User: My target is a bacterial methylated-DNA--protein-cysteine methyltransferase: MRGNEVVVWTEFASPIGPIRLYSWRRGLLGLVLPGSNAAQLESRIEQQLGASGKITIVPGESDALLAHAVQQLAEYFAGARERFDLSLDLWGTPFQLRVWELVQAIPYGQTRSYAALARDLGRPRAARAVGAAVGANPLPIVVPCHRVVGTHGELVGYAGGLACKAWLVAHERATRIVST

The starting design is a 66-residue minibinder: MKKKEKLLKFVEKELEKLSKKRQKIRDYMKKNNTKEMKYLKKLMELFGEMYVLYMAIFKLEKEIKK

Predicted complex (target, then binder):
Amino acid sequence: MRGNEVVVWTEFASPIGPIRLYSWRRGLLGLVLPGSNAAQLESRIEQQLGASGKITIVPGESDALLAHAVQQLAEYFAGARERFDLSLDLWGTPFQLRVWELVQAIPYGQTRSYAALARDLGRPRAARAVGAAVGANPLPIVVPCHRVVGTHGELVGYAGGLACKAWLVAHERATRIVST
Amino acid sequence: MKKKEKLLKFVEKELEKLSKKRQKIRDYMKKNNTKEMKYLKKLMELFGEMYVLYMAIFKLEKEIKK
Repeated sequence: MRGNEVVVWTEFASPIGPIRLYSWRRGLLGLVLPGSNAAQLESRIEQQLGASGKITIVPGESDALLAHAVQQLAEYFAGARERFDLSLDLWGTPFQLRVWELVQAIPYGQTRSYAALARDLGRPRAARAVGAAVGANPLPIVVPCHRVVGTHGELVGYAGGLACKAWLVAHERATRIVST
Repeated sequence: MKKKEKLLKFVEKELEKLSKKRQKIRDYMKKNNTKEMKYLKKLMELFGEMYVLYMAIFKLEKEIKK
């Protein structure tokens, strides 16, 4: 683990604007939505991985993991993919990791409240802390934090802006496969 | 205020037209059990067009309720 580490990135020209993706060793490490600050994510990557060695962040034009992620995102935007099948390299506190696990379990086209997630964690008074963990999600869309809303469905925050969050929720509701 | 409400209804109708177009493509793909790239590209293009209209609706609704 110690020594020089290489993080590769690519940019996907998506229907909502350019999305930047980062991968490292075993998985997808970060996703930057249009309008978000890639430098902030890169700084966090350097802090987390750089504690044990130097980090080099370079374009990964031929990286197979990034190519798979771009393809699956394209399918998601087309309404043809409801679940991602990607290796993820999520880094965070034990609390953040538990929250993100619950977020990943929210089905396509559904939402859960911050309070409901807090109850699922056995910490019913921790909704604000859950909100902070949701907001720290390094992989929006893939870890579907846009599916986390207030108790009455209100939109509180999102890295890509509230209109983007609202649209992703609406997109999923309109395209989910419903058995009848 | 009434001018913005008229614009909102116009944009909502345009979004509805695109939603119906998306549904026709999705119905065709389901009926023919196909996920050919040409349909996926069209659906992704529709996503982008609808997103722009949705952004306009979101902004107009905030301005009207101000």

How does it sit?

Reply: All structures and outcomes here are computed rather than measured, so real binding may differ. The binder's second helix supplies most of the interface. Its L40, L43 and M44 cover a patch around target P15, A74, F77 and A78. Binder F47, M50, Y51 and Y54 surround target W167, while binder M55 and F58 lie near target A163. From the first helix, R22 and R26 reach target T175.

User: Is predicted binding better after the binder swaps F47→V and Y54→K, or not?

Reply: It's predicted to be far worse. Binder F47 touches target P15, I16, F77, W167 and H171, whereas valine reaches only W167. Lysine gives up the tyrosine's contacts with target A166 and W167, and binder R22, M50 and Y51 lose contacts too. Reduced nonpolar coverage may be responsible, but neither swap is isolated.

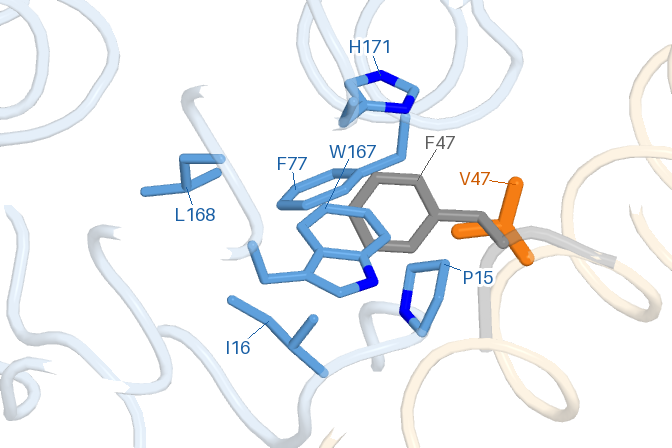
Binder F47→V, with the old side chain gray, the new one orange, and target residues including P15, F77 and W167 blue. Here and below, any dashes link polar atoms that lie close in one sampled model; some don't hold up in repeat predictions, and the text doesn't count them.

User: In what direction, if any, would R26→K with F47→Y move binding?

Reply: Sharply downward, by prediction. In the reference, still the starting design, binder R26 hydrogen-bonds to the backbone of target G79 and T175, and binder F47 occupies a largely nonpolar site. The variant can't be placed reliably, so its contacts are unknown.

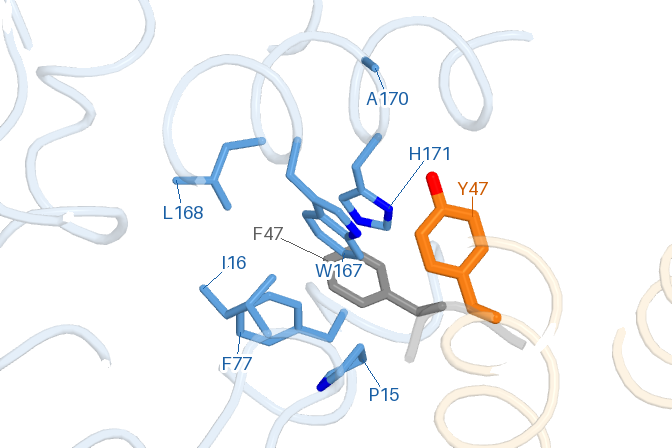
Binder F47→Y near target P15, F77, W167 and H171.

User: Does F47→Y alone make it bind better?

Reply: No, predicted binding is far worse, again with no dependable placement. Tyrosine adds just a hydroxyl, which may be hard to accommodate among target P15, F77 and W167.

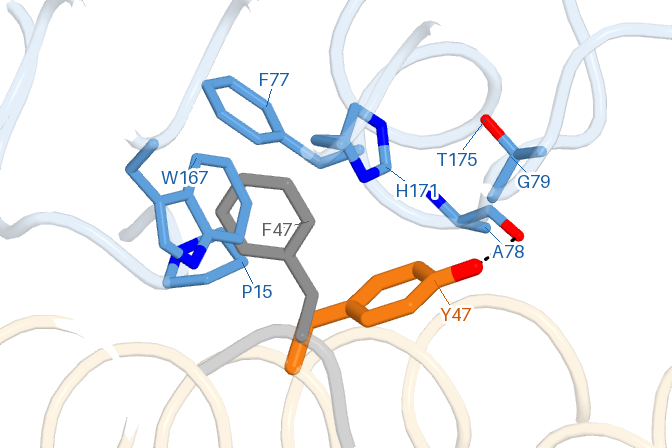
Binder F47→Y beside target F77, A78, W167 and H171.

User: Will the target be bound less tightly after Y51→R?

Reply: Yes, much less tightly in the prediction. Binder Y51 rests against target I16, C164 and W167. The arginine's position is uncertain, but a charged group plausibly suits that hydrophobic patch poorly.

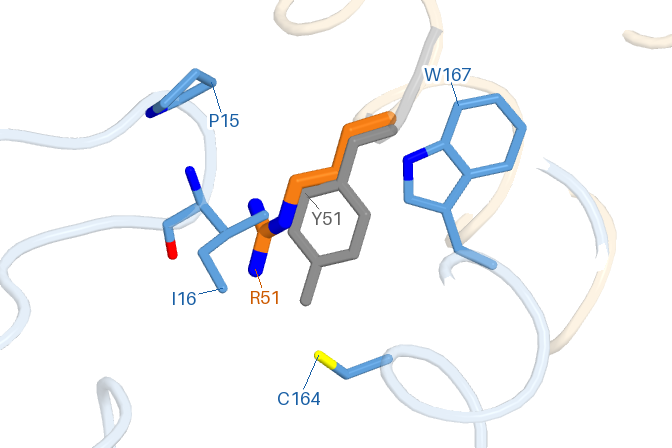
Binder Y51→R, overlaid on the reference pose, with target I16, C164 and W167.

User: Is R26→K with Y54→L expected to increase affinity?

Reply: No, a large decrease is expected. Lysine offers fewer hydrogen-bonding options for the backbone of target G79 and T175, and leucine lacks the ring that meets target A166 and W167. Either could matter, and no trustworthy arrangement emerges to distinguish them.

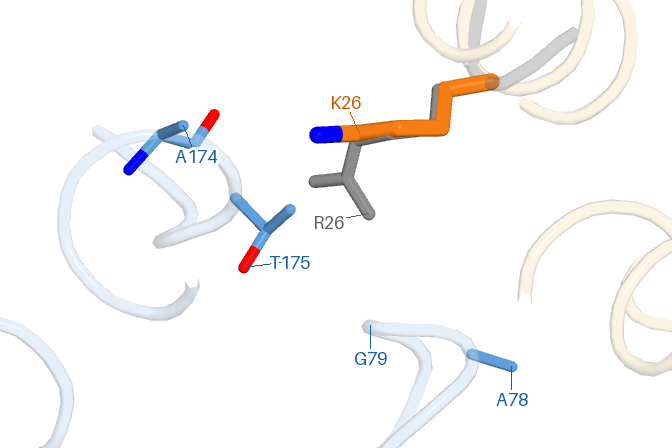
Binder R26→K, overlaid on the reference pose, near target G79 and T175.

User: If we introduce L40→H and F47→L, should we expect improvement?

Reply: No, expect a steep decline. A more polar side chain replaces the leucine touching target A78, and the ring beside target W167 disappears. How this design would dock is unclear, as is each swap's share of the loss.

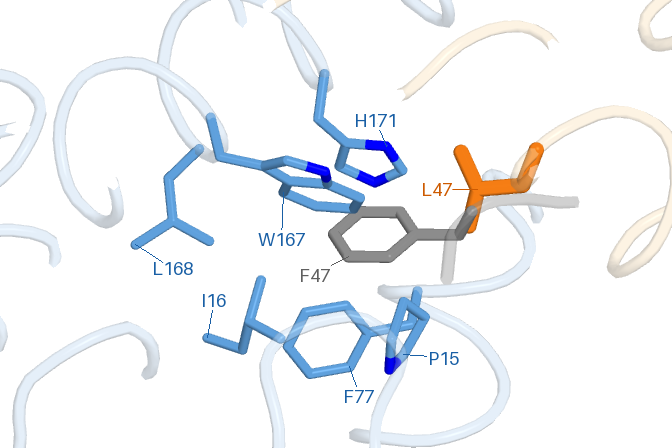
Binder F47→L among target P15, I16, F77 and W167.

User: Is binding better after M44→P, or not?

Reply: It's computed to be far worse. Binder M44 lies against target P15, A74 and F77, and the variant has no convincing fit. Proline lacks the backbone NH that helices rely on, so it may distort the main binding helix.

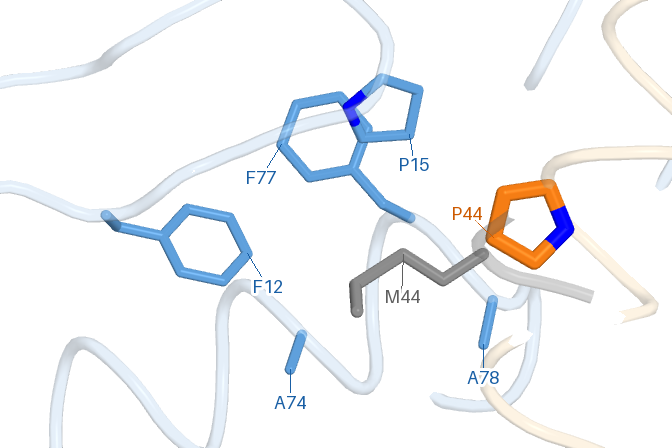
Binder M44→P with target P15, A74 and F77.

User: Which way, if any, would R22→Q move binding?

Reply: Downward, the prediction says. Binder R22 leans on target T175, while glutamine only grazes target H171 and T175. The shorter side chain may simply make poorer contact.

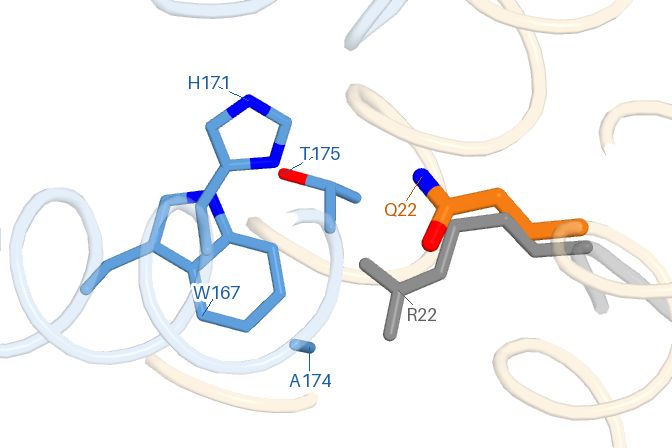
Binder R22→Q near target H171 and T175.

User: Do F47→T and F58→R make it bind better?

Reply: No, modelled binding is worse. Threonine retains target P15 and W167 and hydrogen-bonds to the target's F77 backbone, but loses I16 and H171. Binder F58 spans target L162, A163 and A166, of which arginine keeps only A163. Elsewhere, binder M44 gains target F12, while binder R22, M50 and Y51 shed contacts. The gains apparently don't cover the losses.

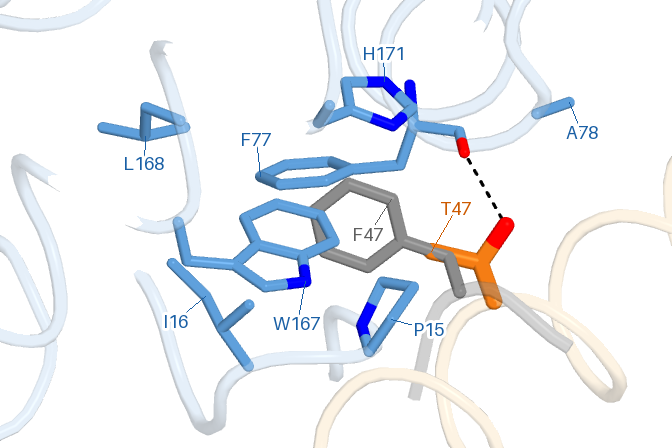
Binder F47→T beside target P15, F77 and W167.

User: Will the target be held less tightly after F47→Y and Y51→F?

Reply: Yes, far less tightly by prediction, with no reliable binding geometry. Tyrosine at binder position 47 is already damaging alone, so this says little about removing the hydroxyl from the ring facing target I16 and W167.

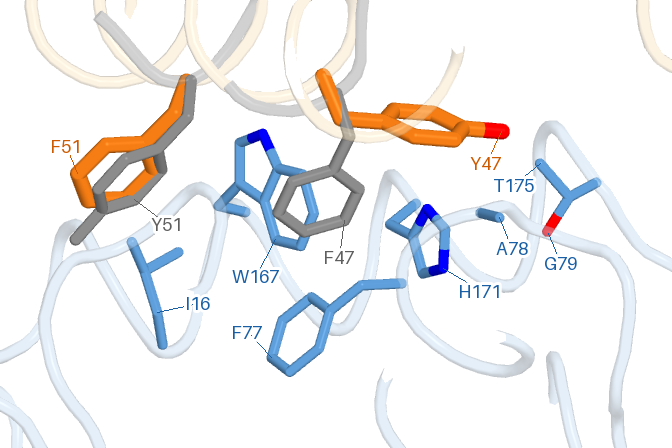
Binder F47→Y and Y51→F with target I16, F77, W167 and H171.

User: Is F47→M expected to raise affinity?

Reply: No, a large drop is expected. Methionine is nonpolar, but its flexible chain may substitute poorly for the ring between target P15 and W167. Its placement is too uncertain to check that idea.

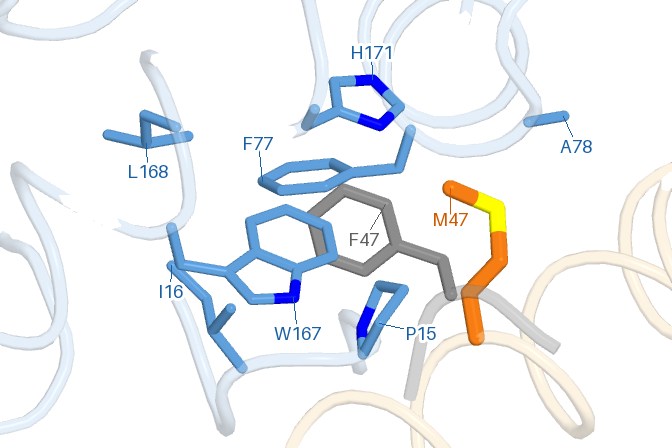
Binder F47→M among target P15, F77, W167 and H171.

User: If we introduce F47→A, should we expect improvement?

Reply: Yes, improvement is expected, and this design becomes the reference. Alanine keeps only target P15 and W167. Binder M44 gains target F12, while binder M50 loses target W167 and binder Y51 loses target C164. These contacts alone don't explain the gain. Perhaps a tiny, helix-favoring residue lets the helix settle better, though size is no simple guide, since methionine fares worse than phenylalanine.

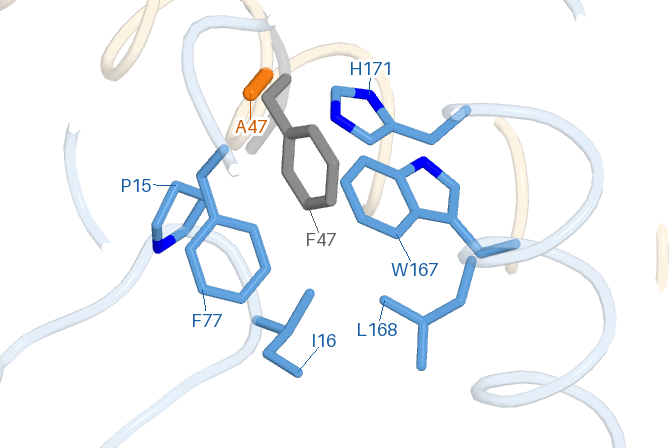
Binder F47→A among target P15, I16, F77 and W167.

User: With A47 carried forward, is binding better after R22→F and Y54→F, or not?

Reply: Better, by prediction, so both swaps join the reference. Binder position 22 trades target T175 for A78, a nonpolar partner for its new ring. Binder F54 touches target A166, W167 and A170, as tyrosine does in the preceding reference, suggesting the hydroxyl is dispensable. Binder Q23 also gains a hydrogen bond to the target's A174 backbone, and binder R26 nestles against target G79. Neither swap can take sole credit.

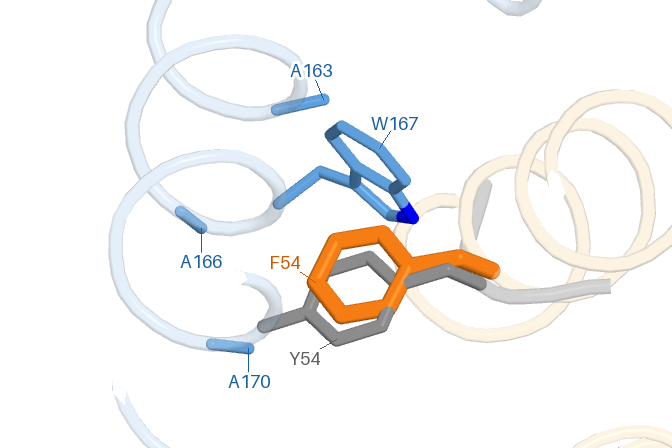
Binder Y54→F beside target A166, W167 and A170.

User: In what direction, if any, would K35→T move binding from there?

Reply: Downward, as modelled. In the reference, K35 in the binder's loop hydrogen-bonds to the backbone of target A80. Threonine makes no lasting contact, probably for lack of reach. Binder Q23 also loses its bond to target A174, although binder F22 picks up target T175.

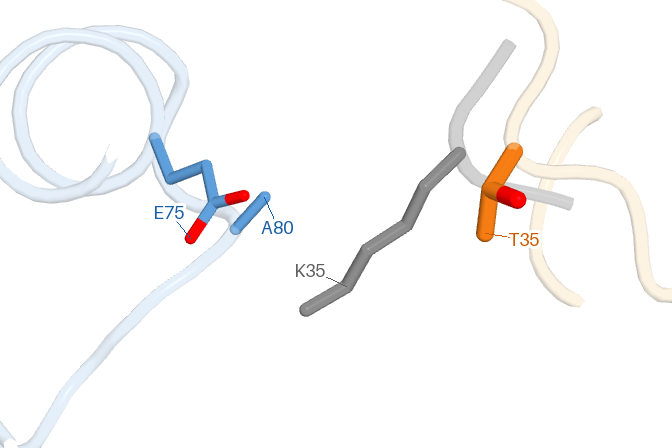
Binder K35→T near target E75 and A80.

User: Do R26→L and K30→T make it bind better?

Reply: No, predicted binding is far worse. Leucine's side chain cannot replace the hydrogen bonds from binder R26 to target G79 and T175, whereas binder K30 merely brushes target I177. That makes R26→L the likelier cause, but the swaps come together and the new contacts are unresolved.

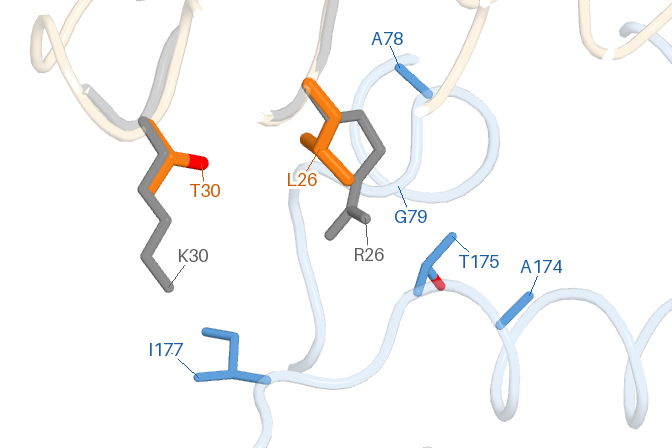
Binder R26→L and K30→T, overlaid on the reference pose, with target G79, T175 and I177.

User: Which design comes out best overall?

Reply: The one carrying R22→F, F47→A and Y54→F: MKKKEKLLKFVEKELEKLSKKFQKIRDYMKKNNTKEMKYLKKLMELAGEMYVLFMAIFKLEKEIKK

It is predicted to bind far better than the start, with a confidently modelled interface.

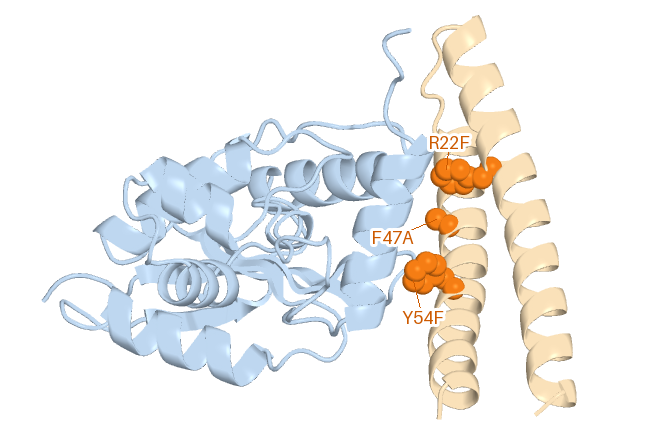
The final complex, with the target pale blue, the binder pale orange, and side chains changed from the start as orange spheres.

User: What does this target want from a binder?

Reply: The predictions favor a largely nonpolar helix face. Binder M44 meets target F12, P15 and A74, with a small alanine at binder position 47 against P15. Aromatic rings at binder positions 51 and 54 flank target W167, binder M55 and F58 cover the area around target A163, and binder F22 and L43 meet target A78. Around that face, they favor long polar side chains that reach the target's backbone: binder Q23 to A174, R26 to G79 and T175, and K35 to A80.

In the binder, they disfavor tyrosine or methionine at 47, proline at 44, arginine at 51, glutamine at 22 and threonine at 35. Replacing R26 or putting a positive charge at 54 or 58 also looks risky, though that evidence comes only from paired swaps.